CyaY is the bacterial counterpart of frataxin and takes part in iron-sulfur cluster assembly. The target here was CyaY from Pseudomonadota, and the site lay mainly on its beta sheet, extending to a neighbouring helix and loops.

Target sequence: MDEATFLVAAEATMQQLEAAIEMAAEAADVDVDIDLQAGGVLQLTFEDDSQIIINRHAVAREIWVAARSGGFHFRPEGNQWRGTRDGQDLWSMLTTLISQQVGTTLKLIR

Starting binder, a nanobody: QVQLQESGGGLVQAGGSLRLSCAASGSTSSIDFMGWYRQAPGKEREFVAGIYSNGITFYADSVKGRFTISRDNDTVYLQMNSLKPEDTAVYYCAAEVFGRGYSSSSRDYWGQGTQVTVSS

Structure prediction before any mutation:
């Protein structure tokens, strides 16, 4: 995937994630500050001031997720984003990470 | 505005170690990511290691286990152990300052680079 195509796909994914996380947090009555920035950076700030950072990385052609449990890499595979180490879906991983962070199950709906 | 100054490059024998430093100045409280990239002659620039403001680190597979990134205030360090001739490159420090809301994008800042040469 060339850089321009990657950046378009990553930004679209960040927009979808921002909307889904906002809806999931409202549905679960969870206070999460969600900041989507132009170019495809999504920052989540939780009540204890901890952060999950979701960033596109053009040089690597990856989406990176920096969360309390570690750093995760995702590469585009067709219409999906798959973990580079385990092939796990980006949306499934974020569901797990955000749910762990807030201490209750959230459901991200695409 | 952020300025970055690398130091610590040089010539080292294979199997040796080097420690790179990158000192940030200017509006450093707003830096969200600091990292190292490298470029060998005739090759594309590649990511080496980085650290986000929440403390989470990232490494390229080619350096994982040999290189360690750390941050102390406005200085980021790259400890490079078990160096190989393939690590020979110009190493660039980089910083990213995130935007706020959809009306502003992140800004990237780059150092001038420091040469690392690993002889066999």
């Amino acid at each position: 995937m060339d850089e321009a195509t990657f950046l378009v796909a990553a930004e679209a994914t960040m927009q979808q994630l921002e909307a889904a996380i906002e809806m999931a947090a409202e549905a679960a009555d969870v206070d999460v500050d969600i900041d989507l920035q132009a170019g495809g950076v999504l920052q989540l700030t939780f009540e204890d001031d901890s952060q999950i950072i979701i960033n596109r990385h053009a040089v690597a052609r990856e989406i990176w997720v920096a969360a309390r449990s570690g750093g995760f890499h995702f590469r585009p595979e067709g219409n999906q984003w798959r973990g580079t180490r385990d092939g796990q879906d980006l949306w499934s991983m974020l569901t797990t990470l955000i749910s762990q962070q807030v201490g209750t199950t959230l459901k991200l709906i695409r | 505005q952020v300025q970055l100054q690398e130091s610590g490059g040089g010539l080292v024998q294979a199997g040796g170690s080097l420690r790179l430093s990158c000192a940030a100045s200017g509006s450093t409280s707003s830096i969200d990511f600091m990292g190292w990239y490298r470029q060998a002659p005739g090759k594309e620039r590649e990511f080496v290691a980085g650290i986000y403001s929440n403390g989470i680190t990232f490494y390229a597979d080619s350096v994982k286990g040999r290189f360690t990134i750390s941050r102390d205030n406005d200085t980021v360090y790259l400890q490079m152990n078990s160096l190989k001739p393939e690590d020979t490159a110009v190493y660039y420090c980089a910083a990213e300052v995130f935007g706020r809301g959809y009306s502003s994008s992140s800004r990237d800042y780059w150092g001038q680079g420091t040469q690392v040469t690993v002889s066999s």

All structures and outcomes were computed predictions rather than measurements. Residues are numbered sequentially along each chain, without an antibody numbering scheme.

The first round made I56N in the binder's CDR2 loop, where isoleucine rested against target A66, A67 and G70. The variant showed greatly reduced predicted binding and was set aside. It could not be placed reliably on the target. A polar amide was probably a poor partner for this patch of small, nonpolar residues.

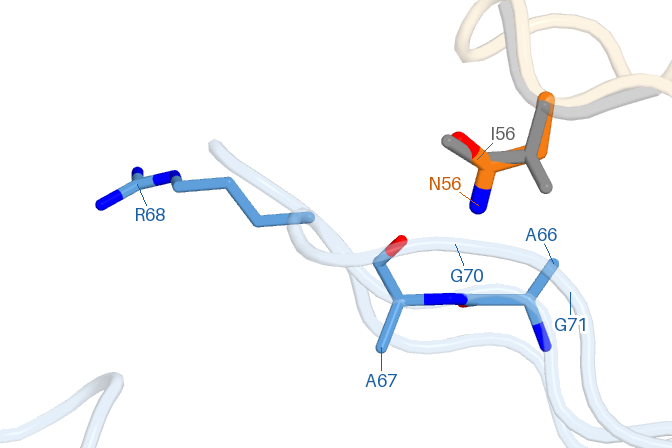
I56N laid onto the earlier pose near target A66, A67 and G70, with the old side chain gray, the new one orange and target residues blue. Only one of the repeated predictions is pictured each time, with dashes for its possible hydrogen bonds; a bond that most other predictions lack is treated as absent in the text.

Round two made E96P in CDR3, replacing a glutamate that hydrogen-bonded to target N55 and formed a salt bridge with target R56. The prediction was a severe impairment, with no dependable binding pose. Proline could supply neither interaction, and its ring may also have distorted the base of the loop.

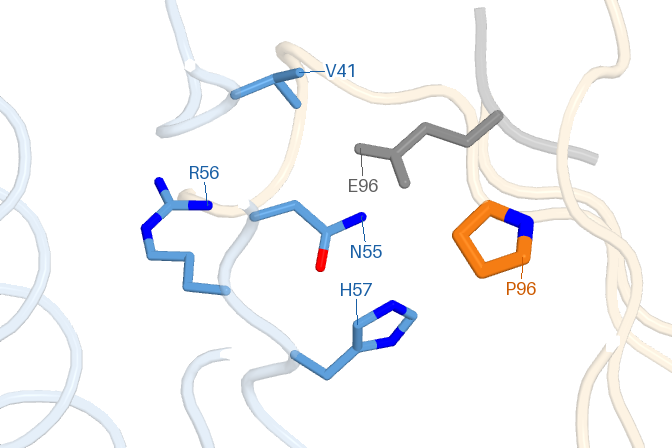
E96P beside target N55, R56 and H57.

Round three, I56F, returned to the isoleucine lying on target A66, A67 and G70. The variant was predicted to fall far below the best design so far, and its placement was uncertain. Phenylalanine preserved the nonpolar character, which suggested that size and shape also mattered here.

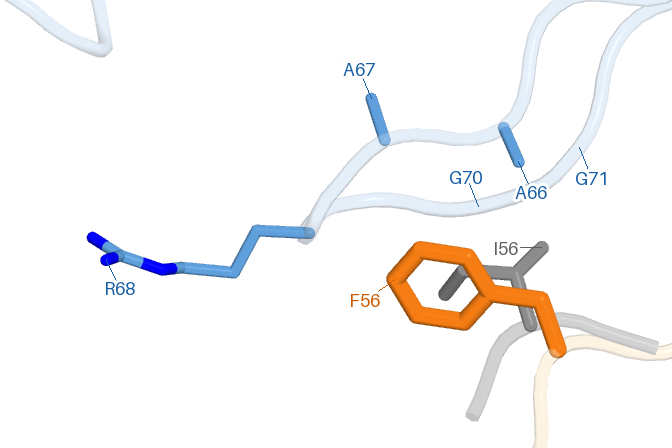
I56F beside target A66, A67 and G70.

In round four, F58N removed a CDR2 ring that lay against target W64, A66, G71 and H73. The computed result was a large loss of binding, and no convincing complex emerged. Asparagine was presumably too small and polar to cover the same surface.

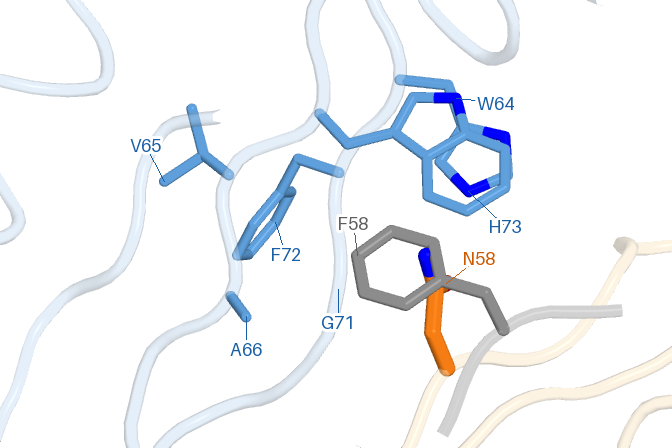
F58N among target W64, A66, G71 and H73.

Round five made G99T in CDR3, where the glycine backbone hydrogen-bonded to target Q37. The edit pushed predicted binding downward. Threonine only grazed target Q37 and A38, while binder G101 and S104 lost their backbone bonds to target D35 and A38. The loop may have needed a conformation that glycine adopts more easily than other residues.

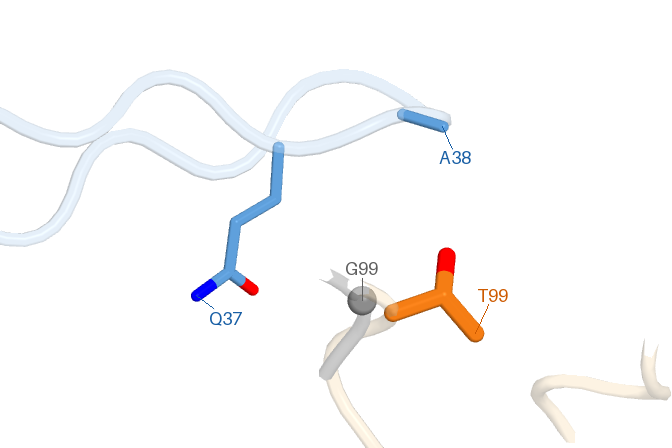
G99T beside target Q37 and A38.

Round six, F98E, replaced a CDR3 ring that contacted target Q37, V41, Q43 and I53. The variant showed much weaker predicted binding and had no reliable pose. Glutamate offered less nonpolar surface, and its charge may have been unwelcome near target D35.

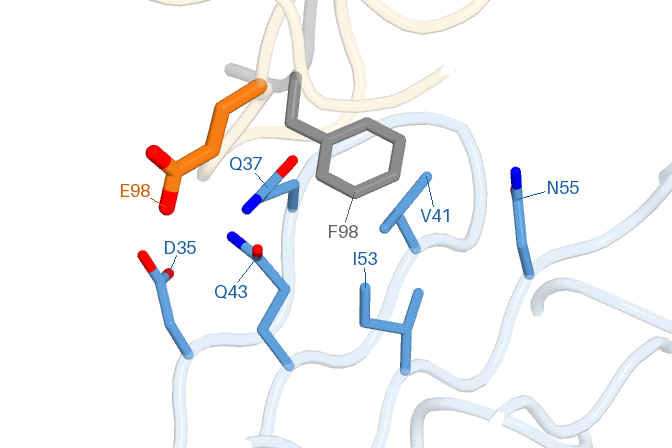
F98E laid onto the earlier pose near target D35, Q37, V41, Q43 and I53.

In round seven, R100S removed a CDR3 arginine that was paired with target D35. The prediction was essentially a tie, so the starting design stayed in place. Serine made no lasting contact, and binder G101, S104 and S105 also lost contacts. These interactions apparently added little, as is common for salt bridges and hydrogen bonds that compete with water.

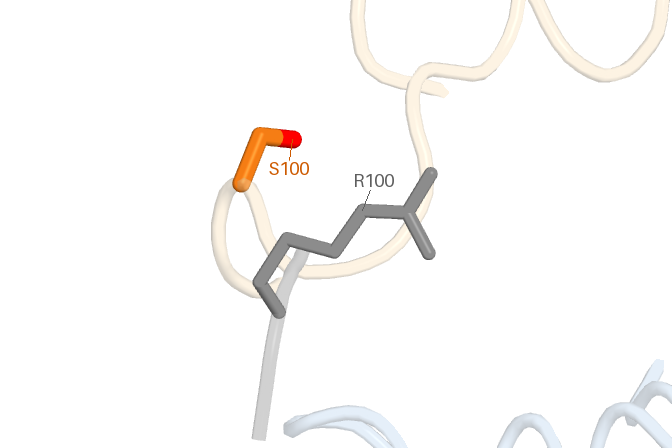
R100S, with the old binder laid onto the new pose.

Round eight made D32L in CDR1, where aspartate only brushed target Q43. The variant was predicted to outperform the starting design and became the best design so far. Leucine settled against target V41 and I53, while binder F98 gave up its contact with the latter. Covering these hydrophobic strand residues was probably more favorable than holding a carboxylate beside them.

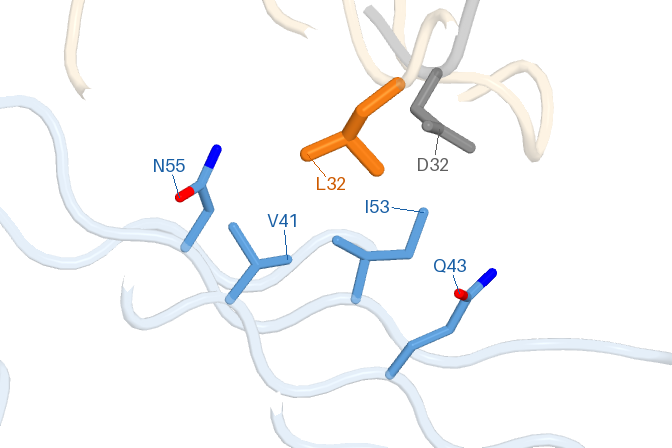
D32L beside target V41, Q43 and I53.

With L32 carried forward, round nine made N54L in CDR2. The asparagine had hydrogen-bonded to the backbone of target Q51 and A66 and touched target I53. The computed result was a large loss. Leucine lay against target Q51 and I53 but could not form those bonds, and binder E96 lost its salt bridge. Precise polar contacts seemed to matter more here than added hydrophobic surface.

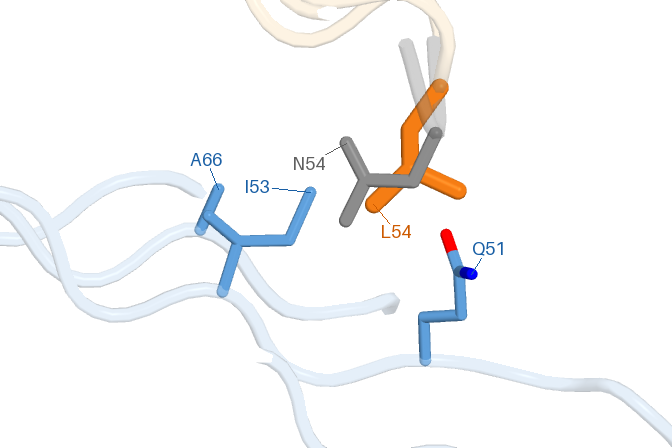
N54L among target Q51, I53 and A66.

Round ten, E96W, replaced the glutamate linked to target N55 and R56. The edit lowered predicted binding and was dropped. Tryptophan leaned on target H57 instead, and binder Y37, F58 and F98 gained contacts. The extra packing may explain why it fared less badly than proline, though it apparently could not replace the polar links.

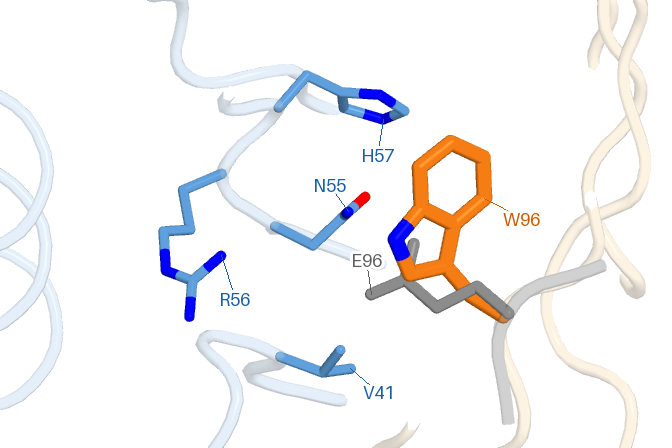
E96W beside target N55, R56 and H57.

Round eleven combined I56V+S103H. The isoleucine had covered target A66, A67 and G70, whereas the CDR3 serine had no persistent partner. The variant showed improved predicted binding, and both edits were kept. Valine still touched target A66 and A67, and histidine remained free of stable contacts. A smaller branched side chain may have suited the patch, but the contacts did not explain the gain, and neither edit was tested alone.

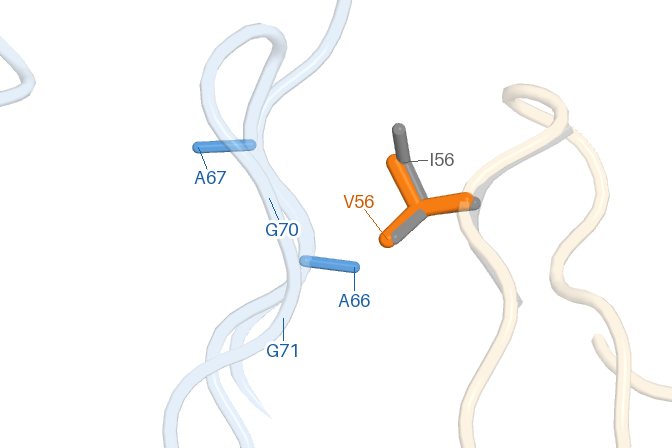
I56V beside target A66, A67 and G70.

Round twelve made F98R, at a ring that now touched target Q37 and Q43. The prediction was an improvement, and the edit was carried forward. Arginine lay along target Q37 and V41, binder R100 and G101 gained contacts with target D35, and binder L32 traded target V41 for Q43. The long side chain may have preserved packing while its charge complemented the acidic strand bearing target D33 and D35, outweighing repulsion from nearby target R56.

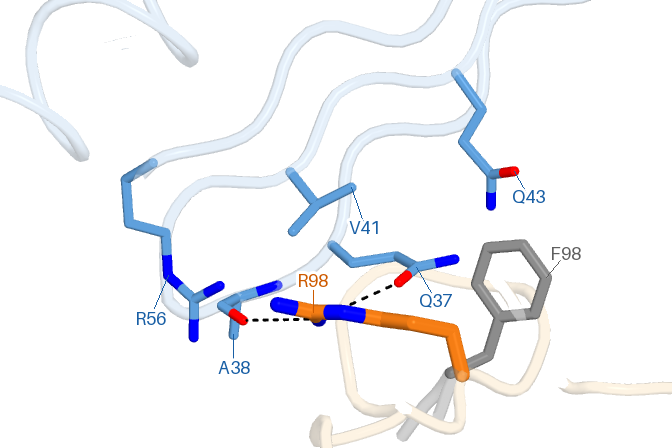
F98R among target Q37, V41, Q43 and R56.

In round thirteen, G99Y replaced the glycine whose backbone bonded to target Q37. The variant was predicted to underperform the best design so far. Tyrosine found no steady partner, and binder G101 lost its bond to target D35. Threonine had broken the same bond, strengthening the inference that this loop relied on glycine for its shape.

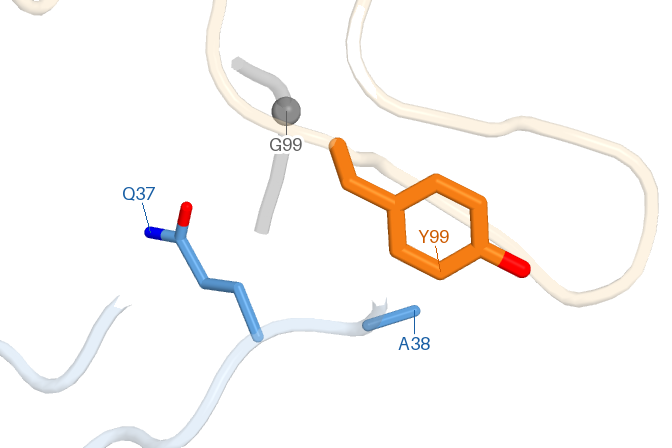
G99Y near target Q37 and A38, with the old binder laid onto the new pose.

Round fourteen made Y52N+N54F in CDR2. The tyrosine had contacted target I53, N55, W64 and A66, with a hydrogen bond to N55, and the asparagine had bonded to the backbone of target Q51 and A66. The computed result was a large loss, without a trustworthy pose. Losing either the ring or the bonds to the backbone could have been responsible.

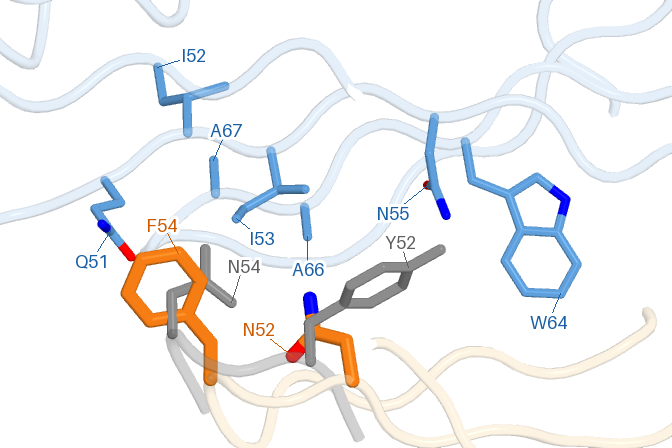
Y52N+N54F among target Q51, I53, N55, W64 and A66.

Round fifteen, V56D, changed the valine that sat over target A66, A67 and G70. The edit drove predicted binding sharply downward and left the binder's placement unresolved. As with asparagine, stripping water from a polar group probably cost more than this nonpolar patch could repay.

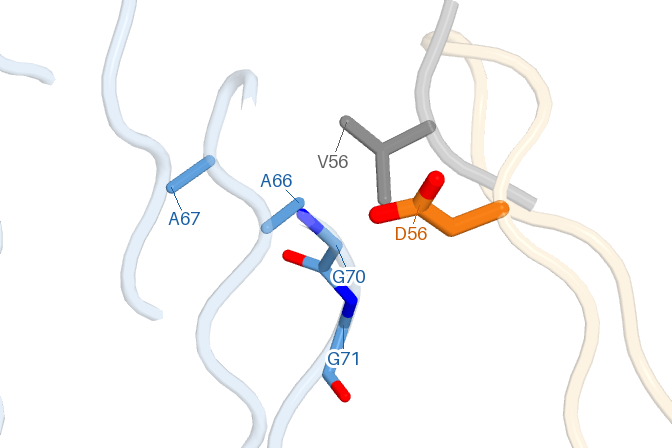
V56D beside target A66, A67 and G70.

Round sixteen combined L32S+E96T, replacing the leucine on target Q43 and I53 and the glutamate bonded to target N55 and R56. The variant showed greatly reduced predicted binding. Serine only skimmed target V41 and I53, and threonine scarcely reached target V41 and N55. Binder R98 gained a salt bridge to target D35, while binder R100 lost one to target D33. Both shorter side chains probably gave up useful interactions, but their effects could not be separated.

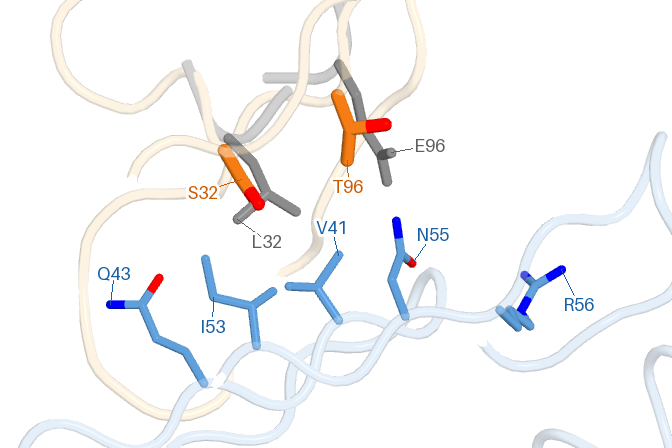
L32S+E96T near target V41, Q43, I53, N55 and R56.

Round seventeen made E96G+Y102W. The glutamate had held target N55 and R56. The CDR3 tyrosine had hydrogen-bonded to target Q15, lain along target L36, Q37 and A38, and paired its backbone with those of L36 and A38. The prediction was a severe impairment. The binder shifted, glycine made no lasting contact, and tryptophan lay against target V41 and N55. Since every other replacement of binder E96 had also accompanied a loss, the tryptophan could not be singled out.

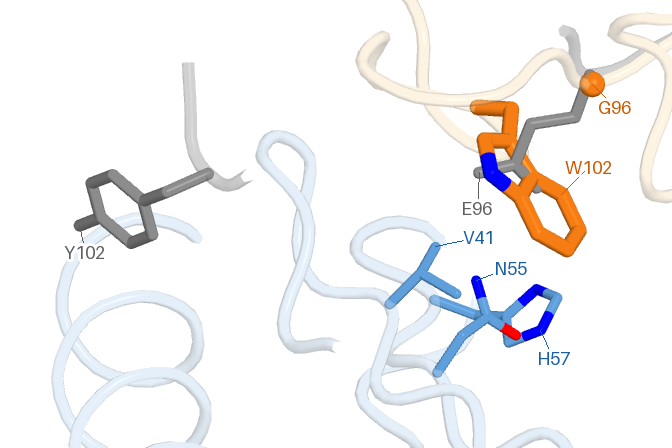
E96G+Y102W near target V41, N55 and H57, with the old binder laid onto the new pose.

In round eighteen, F58Y added a hydroxyl to the ring on target W64, A66, G71 and H73. The variant was predicted to trail the best design so far. Tyrosine hydrogen-bonded to the backbone of target V65 and F72 but lost contact with target A66, and binder V56 lost contact with target G70. The new bonds perhaps failed to repay the cost of burying the hydroxyl and disturbing the packing.

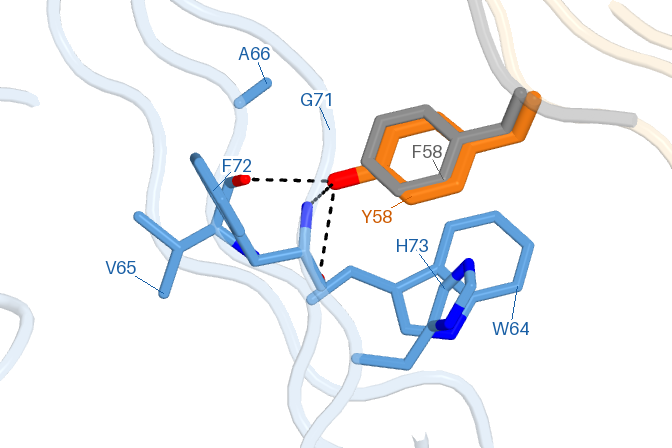
F58Y among target W64, V65, A66, F72 and H73.

Round nineteen, R98E, reversed the charge of the arginine lying on target Q37 and V41 near target R56. The computed result was a loss. Glutamate touched only target Q37, and binder R100 lost its contacts with target D33 and D35. Together with F98E, this suggested that the target's acidic strand influenced this position more than target R56 did.

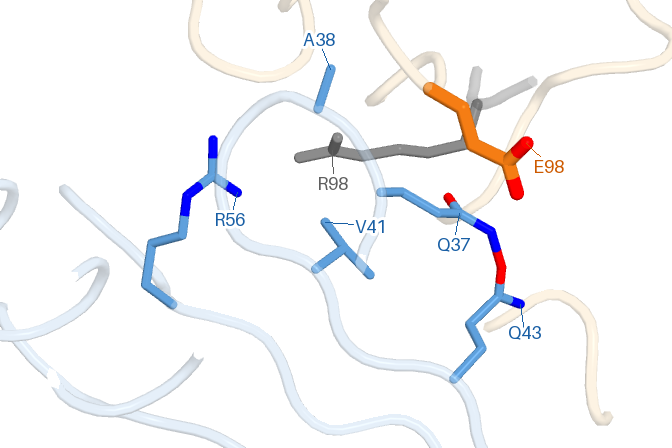
R98E among target Q37, V41 and R56.

The best design overall carried D32L+I56V+F98R+S103H. It was predicted to bind far better than the starting design, and its interface was modelled with confidence.

Final sequence: QVQLQESGGGLVQAGGSLRLSCAASGSTSSILFMGWYRQAPGKEREFVAGIYSNGVTFYADSVKGRFTISRDNDTVYLQMNSLKPEDTAVYYCAAEVRGRGYHSSSRDYWGQGTQVTVSS

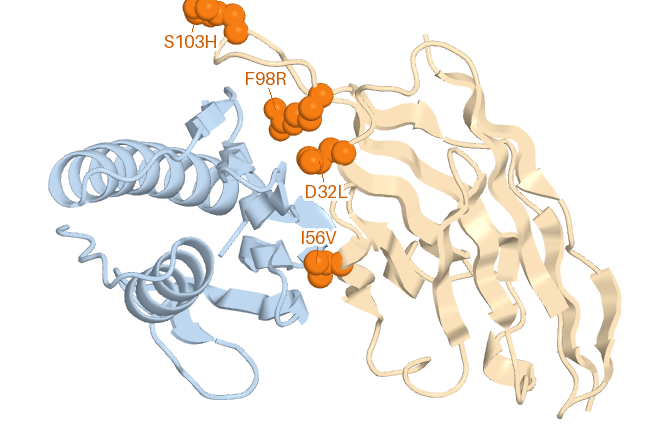
The final complex, with the target pale blue, the binder pale orange and the side chains changed from the start shown as orange spheres.

The predictions favored a binder whose CDR2 fitted the target sheet closely. This meant phenylalanine at 58 against target W64 and A66, a compact aliphatic residue at 56 over target A66 and A67, and asparagine at 54 bonding to the target backbone. Elsewhere they favored leucine at 32 against target I53, glutamate at 96 for target N55 and R56, arginine over phenylalanine at 98, and glycine at 99. Binder Y52 and Y102 made extensive contacts and appeared worth keeping, although neither was changed alone, whereas binder R100 tolerated serine in the starting design.

The changes to avoid, by the same predictions, were polar or bulky residues at binder position 56, leucine at 54, asparagine or even tyrosine at 58, negative charge at 98, added side chains at 99, and loss of the carboxylate at 96.